# Minibinder mutations at an endonuclease surface

The target is an endonuclease.

Target sequence: MGANPRTKGQTGEREICKFFNDIYEEVYAALGMTYPEKPIAQRNQNQSAVGGCDITNTCFYAVEVKRQEQLSINTWWAQCVKSALEADKFPVLMYRQNKKPWRVVLYMNPIMLFADEAKHHPEDPPRCEISLEDFRIIFKSHAYEYIKRNGHA

Starting binder sequence: MTKLEKIYNKIEDVLDKEAKKLSPREFFFLITIKAYAEAGDEEMVDYLMETYNLEKLKKAIKV

Computed backbone of the complex, before any changes:
């Protein structure tokens, strides 16, 4: 048996924080902003709060992180969607199993969820799964605009 | 100035002045339309303007 589930979960969250903070370093540099001494994205240590995300300061995304072998993607996604709605953000579920890459679950097309004439499935909204590398491309673009206008992540 | 350039500039003005008052959905709507306007994709800009039920924002950026 590898590291206990709690330690594995905390390590997974730290990996994801590094992912976000590496992007923020690039974005702050591109915007000519001074990067803060403390990491912007951090593990949310107040996870007992209703609607809490696992990672702080992730722009308009609510990020849930799962680092474990047994998959419950549909259950995790439903929880992530609920937390995102409570936070008025877009859900992003990130998960990883041993010896496999991180996978990212998000809405297939966030624009389609706001279309007045588009049909959607409220109980099962359309979603997709992409690589962390592809999400980096998407998130860097969104973070650039978000930080430019708000002055923070 | 072209139609798309006018829309781009109006979105920039809203983002510069009102970003902190925008919900995440409103913010995402504006940056998405801005990206298509910058790319010259008038069909997608028109589609998004007609499809989204965000009348206040649409009025603010319509040319």

All structures and binding effects here are model predictions, and experiments might show something different.

## Trial 1: F28M

F28, on the binder's second helix, sits against target F60, F90, P110, I111 and H142. Methionine is predicted to be beneficial, and this variant replaces the start as the reference. M28 touches target F60, F90 and H142, and in later models P110 and I111 too. Its flexible chain may fit among these rings more easily than phenylalanine does.

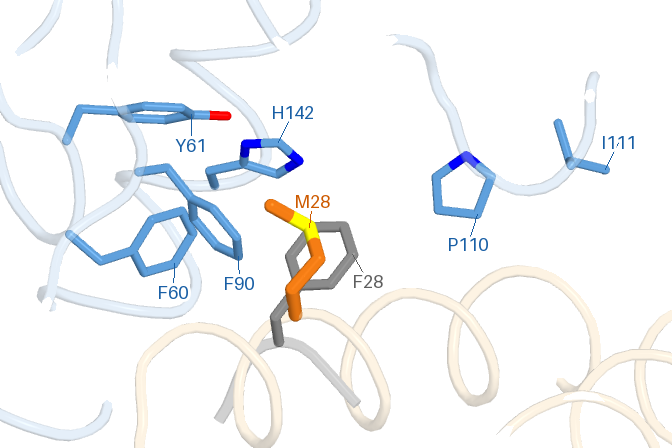
F28M near target F60, F90 and H142, with the old side chain gray, the new one orange and target residues blue. Throughout, dashed lines are the polar contacts of just the one model drawn; only those that persist from model to model count as bonds in the text.

## Trial 2: E12H and L15Y

On the binder's first helix, E12 forms salt bridges with target K148 and R149, while L15 rests against R149. The predicted effect of the pair is strongly negative. The binder cannot be placed reliably, so lost charge pairing and added bulk both remain possible causes.

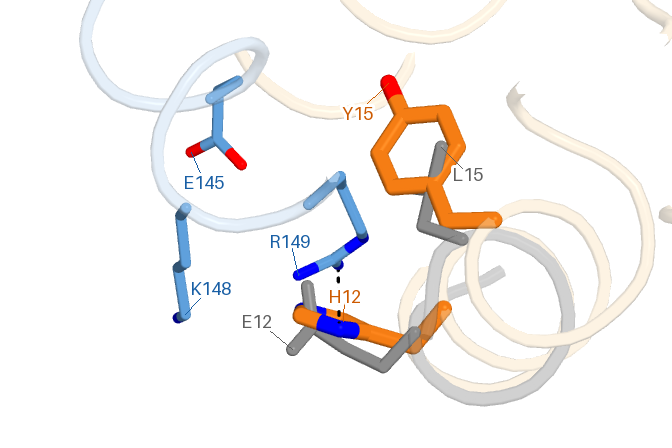
E12H and L15Y beside target E145, K148 and R149.

## Trial 3: A19Q

Binder A19 also lies against target R149. With glutamine, the modelled interaction gets much weaker. No dependable binding mode emerges; perhaps there is room here only for a small side chain.

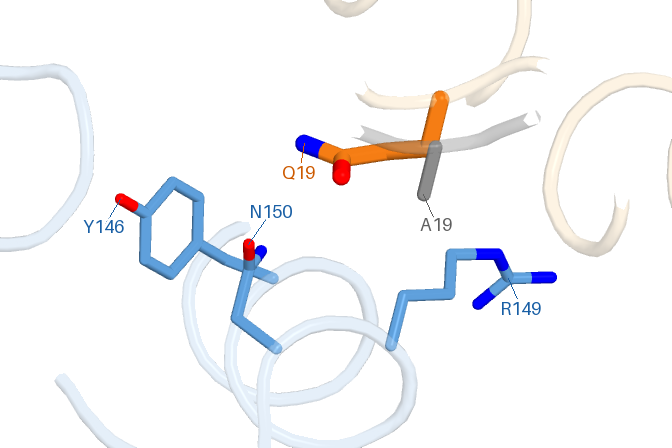
A19Q with target Y146, R149 and N150.

## Trial 4: R25Q and L54F

Binder R25 only grazes target F90 and P122, and L54, in a binder loop, has no consistent partner. Together the mutations are predicted to improve binding greatly, and both enter the reference. Q25 lies against target F90 and F114, F54 reaches I111, and binder Y52 gains a hydrogen bond to target N109. Better coverage of this hydrophobic patch probably helps, though neither mutation can take the credit alone.

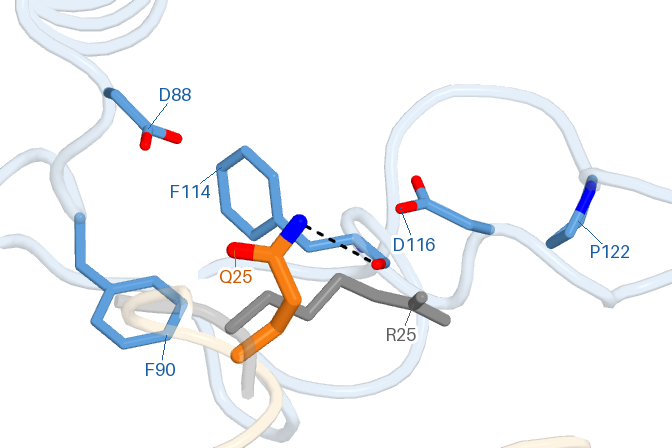
R25Q near target F90, F114 and P122.

## Trial 5: Q25M

Methionine replaces the glutamine that contacts target F90 and F114. The variant is far inferior to the reference by the score. M25 keeps both neighbours, but binder Y52 loses its bond to target N109 and binder F54 leaves I111, suggesting an indirect cost at the loop.

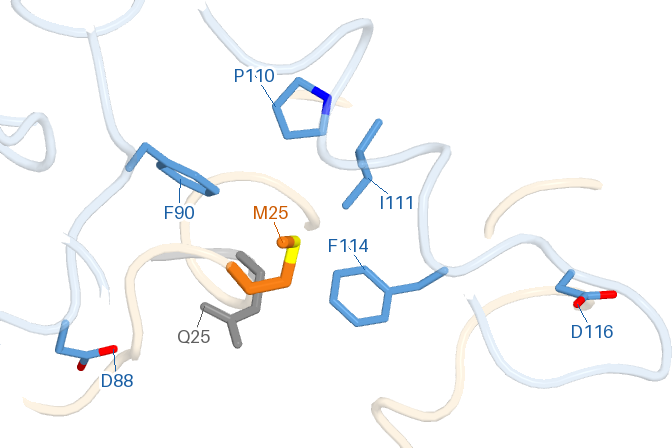
Q25M with target F90, I111 and F114.

## Trial 6: K34N

Binder K34 makes a salt bridge with target E145, close to the like-charged R149. Asparagine is predicted to be strongly deleterious. It finds no lasting partner, while binder I31 and F54 lose target H142 and I111, respectively. Giving up the bridge with nothing in return may explain the drop.

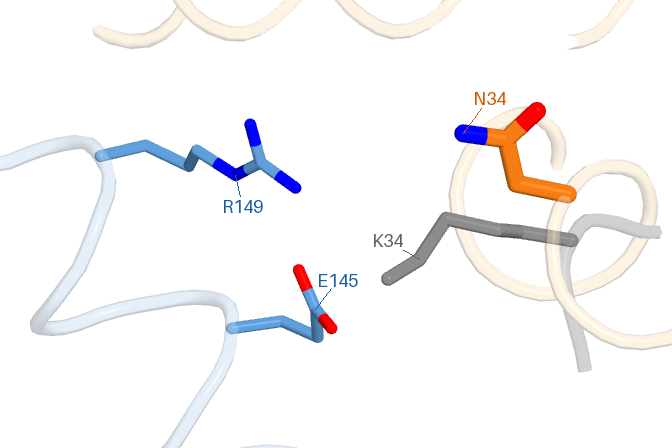
K34N beside target E145 and R149.

## Trial 7: K20T and Y52L

Binder K20 leans on target N150; Y52 hydrogen-bonds to target N109 and touches I111. The combined predicted effect is negative. T20 hardly reaches N150, and L52 contacts target I111, M112 and A115 but lacks the hydroxyl for N109. Binder F54 also loses I111. The extra nonpolar contact apparently fails to repay these losses.

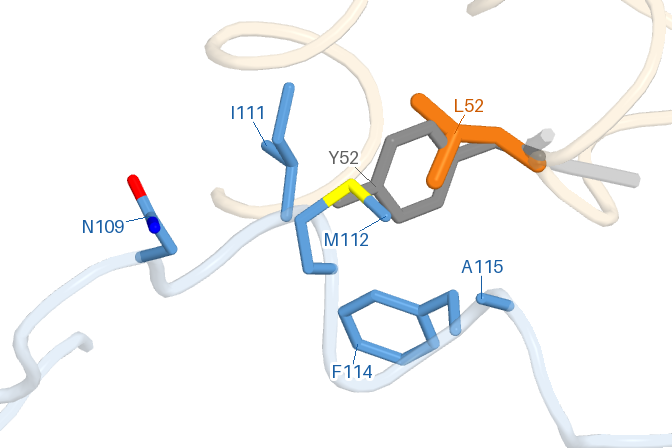
Y52L among target N109, I111, M112 and A115.

## Trial 8: L15W

Binder L15, which rests on target R149, now changes alone. Tryptophan is predicted to impair binding severely. The binder's placement becomes uncertain, as it does in the pair containing L15Y, hinting that a large ring fits poorly here.

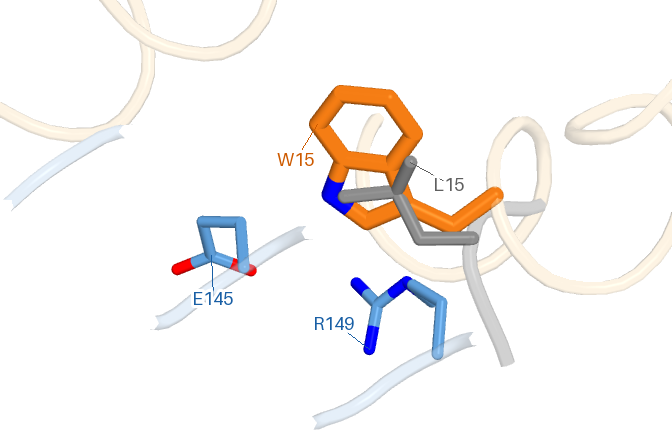
L15W next to target E145 and R149.

## Trial 9: Q25R and Y52I

In the reference, Q25 meets target F90 and F114, and Y52 meets N109 and I111. Changing both makes the modelled interaction weaker. R25 retains both aromatic neighbours and I52 still touches I111, but the N109 hydrogen bond goes, as does binder F54's contact with I111. This again suggests that tyrosine matters, without isolating it.

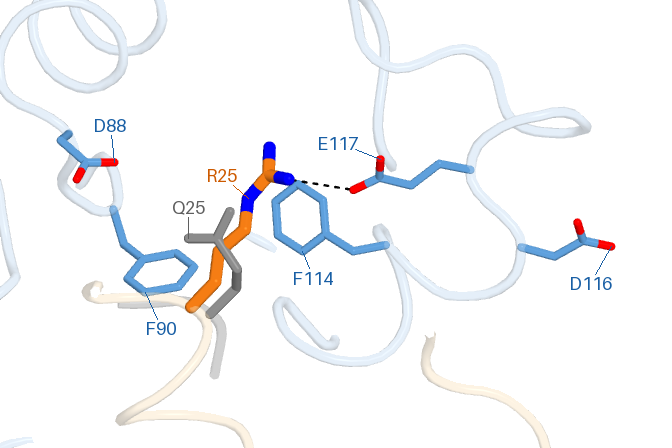
Q25R near target D88, F90 and F114.

## Trial 10: K34E and Y52L

These mutations replace the lysine paired with target E145 and the tyrosine bonded to target N109. By the score, the result is greatly inferior. There is no trustworthy complex to inspect, but E34 could repel E145, adding to any cost of losing the tyrosine.

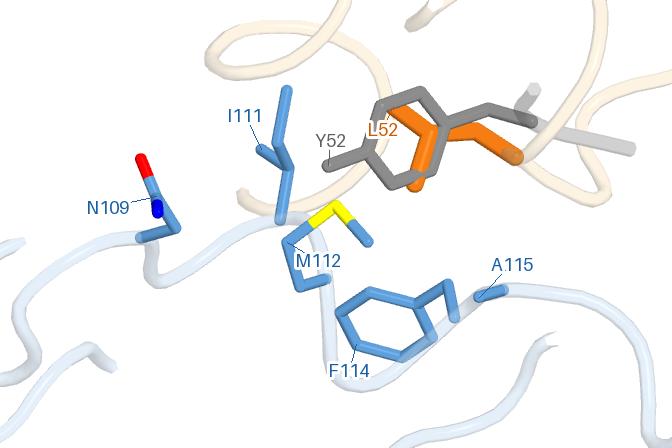
Y52L with target N109, I111 and F114.

## Trial 11: P24R

P24, at the start of the binder's second helix, nestles against target F60, D88 and F90. Arginine has a large negative predicted effect. It gains a salt bridge to target D88 and a hydrogen bond to the K89 backbone, yet leaves F60. Binder Q25, M28 and Y52 also lose contacts, so the new polar bonds seem to come at the expense of the wider fit.

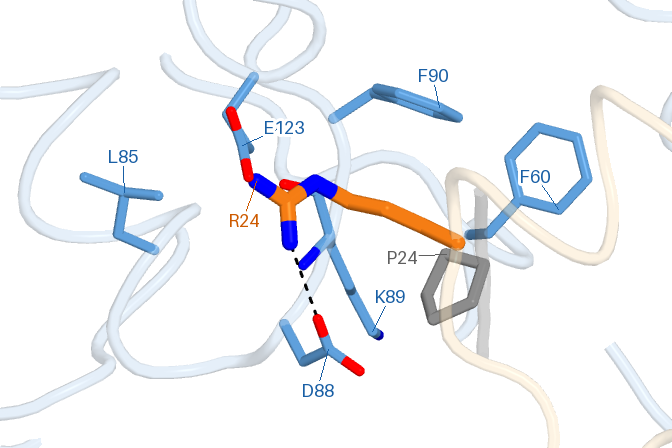
P24R among target F60, D88, K89 and F90.

## Trial 12: M28K

Binder M28 occupies the patch formed by target F60, F90, P110, I111 and H142. The modelled interaction becomes far weaker with lysine. Of that patch K28 retains only F90, and binder Y52 loses target N109 and I111. Lysine is flexible too, but its charge is probably costly to bury.

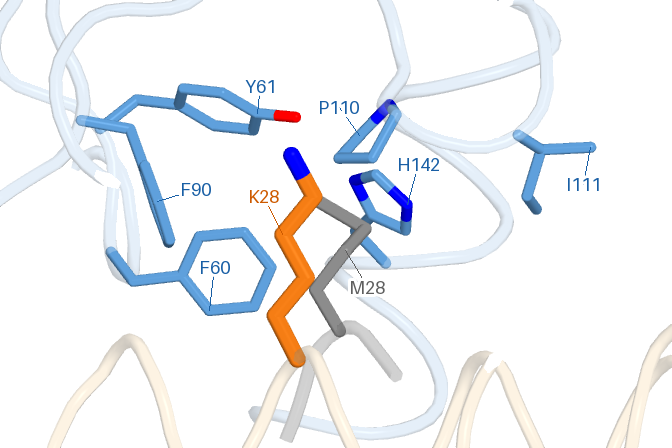
M28K facing target F60, F90, I111 and H142.

## Trial 13: I31R and N53S

Binder I31 lies against target H142 and E145, whereas N53 just brushes K119. This pair is predicted to be highly deleterious. The model settles on no convincing arrangement. A long, charged residue at the closely packed position 31 is the likelier cause, although the mutations are not tested separately.

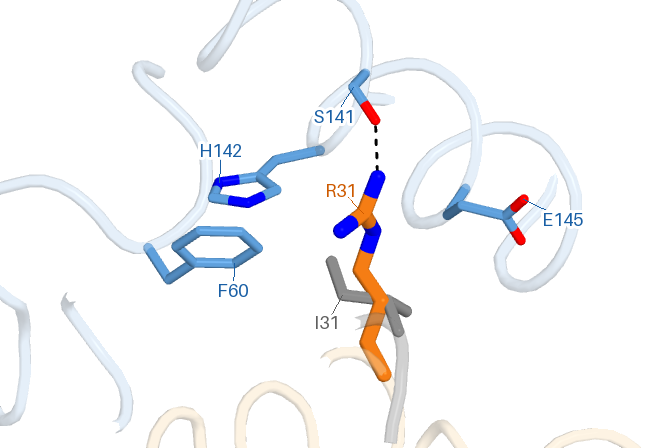
I31R near target F60, H142 and E145.

## Trial 14: M28I

Isoleucine replaces the methionine spanning target F60, F90, P110, I111 and H142. It is predicted to impair binding sharply. I28 keeps only F60 and F90, the binder shifts, and its Q25, Y52 and F54 lose contacts while others form. Hydrophobicity alone seems insufficient; a shorter, branched chain probably has the wrong shape.

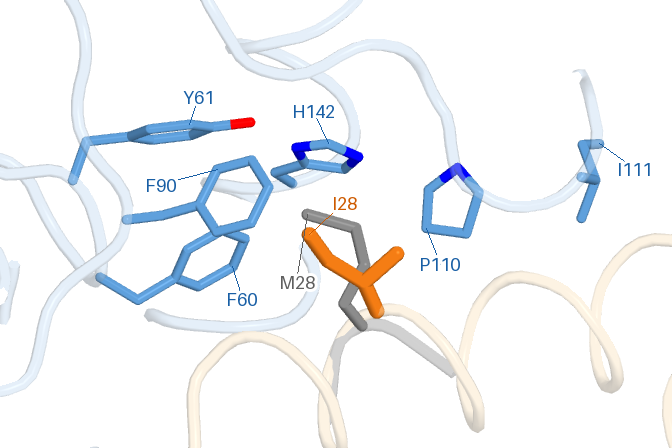
M28I with target F60, F90, P110 and H142.

## Trial 15: K34H and N53H

Binder K34 pairs with target E145 near R149, and N53 makes only glancing contact with K119. The predicted effect is positive, and both histidines join the reference. H34 only skims E145 and R149. H53 lies against target A115 and D116, hydrogen-bonds to the D116 backbone, and makes a main-chain hydrogen bond with F114. These loop contacts plausibly outweigh the lost salt bridge, though less repulsion from R149 could contribute.

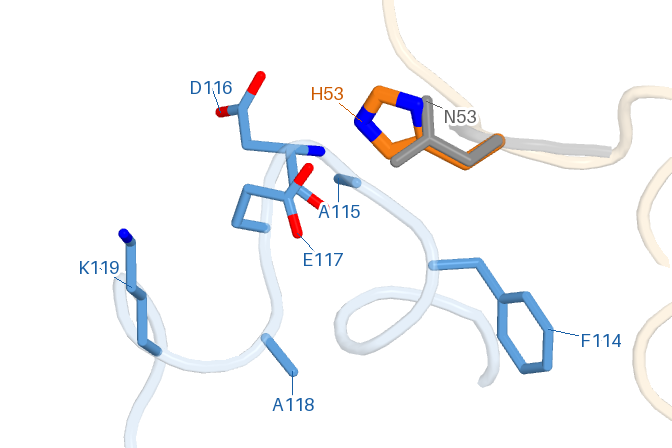
N53H alongside target F114, A115 and D116.

## Trial 16: F27K

Binder F27 sits among target F60, E145, Y146 and R149. Lysine is far inferior to the new reference by the score. The binding geometry becomes uncertain, probably because a slim, charged chain cannot replace the ring's broad nonpolar surface.

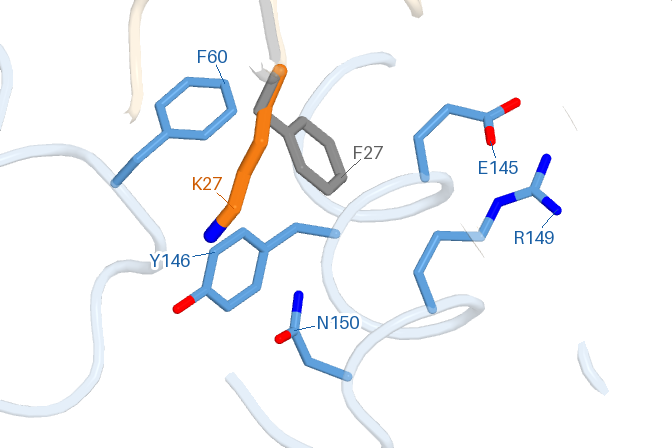
F27K, laid onto the earlier design's pose, with target F60, E145, Y146 and R149.

## Trial 17: F27R

Arginine now replaces the same ring between target F60, E145, Y146 and R149. The predicted effect is again strongly negative, with no reliable placement. Although either basic residue could in principle pair with E145, the site appears to favor nonpolar packing.

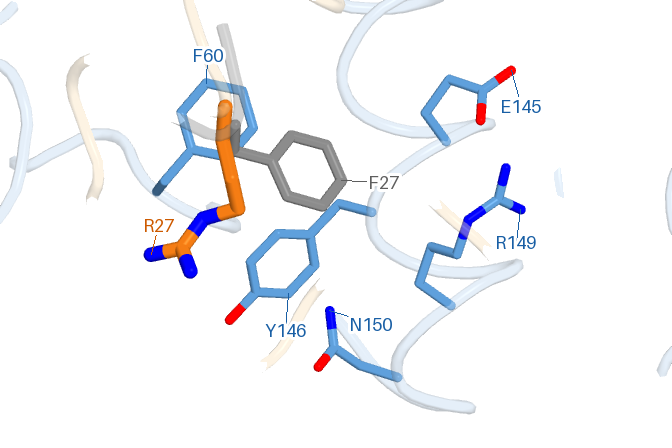
F27R among target F60, E145, Y146 and R149.

## Trial 18: M28W and H34K

Binder M28 contacts target F60, F90, P110, I111 and H142, while H34 lightly touches E145 and R149. With both changed, the modelled interaction gets much weaker. K34 restores the E145 salt bridge, but W28 keeps only F90 and P110, and binder Q25, F29 and T51 lose contacts. Since earlier references accommodate K34, the bulky indole is the likelier problem.

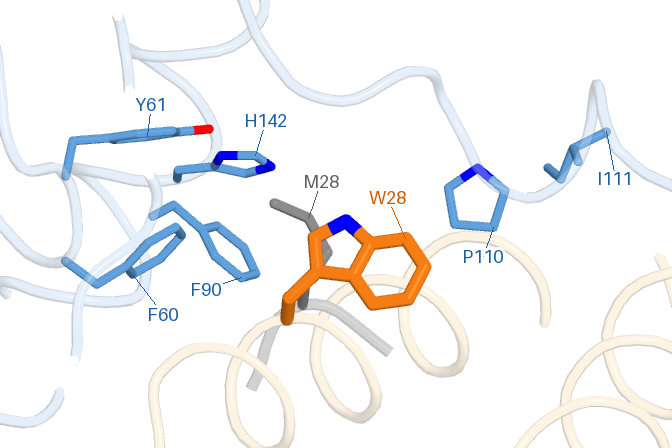
M28W near target F60, F90, P110 and I111.

## The final design and what the predictions favor

The best design is the reference from trial 15, carrying R25Q, F28M, K34H, N53H and L54F. It is far superior to the start by the score, and its interface is predicted with confidence.

Final binder sequence: MTKLEKIYNKIEDVLDKEAKKLSPQEFMFLITIHAYAEAGDEEMVDYLMETYHFEKLKKAIKV

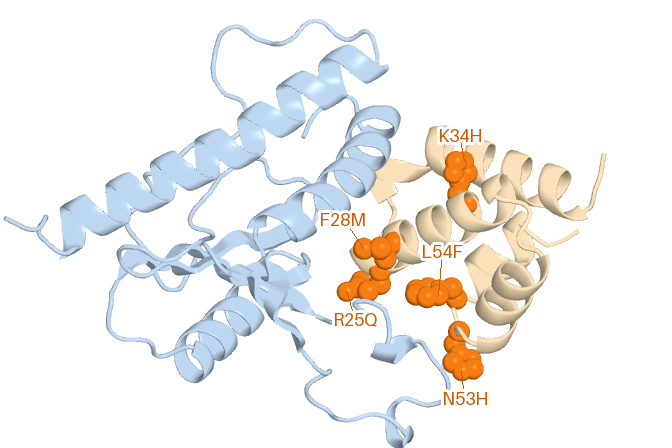
The final complex, with the target pale blue, the binder pale orange and side chains that differ from the start as orange spheres.

The predictions favor a nonpolar centre on the binder's second helix, facing target F60, F90, H142 and Y146: compact P24, aromatic F27, flexible, unbranched M28 and aliphatic I31. They argue against positive charge at these positions, and against branching or large rings at 28. Next door, glutamine is preferred to methionine at 25.

On the first helix, the favored arrangement surrounds target R149 with acidic E12 and D16 and modestly sized L15 and A19, while K20 rests on target N150. Extra bulk at 15 or 19 is best avoided.

The binder's loop does best in the models with Y52 bonded to target N109, H53 bonded to the backbone of F114 and D116, and F54 covering I111 and F114, although the evidence for each comes from paired mutations. At binder position 34, lysine is accommodated, as is histidine alongside H53, whereas asparagine and probably glutamate are disfavored. Throughout, a new salt bridge is not expected to pay for disturbing the nonpolar centre.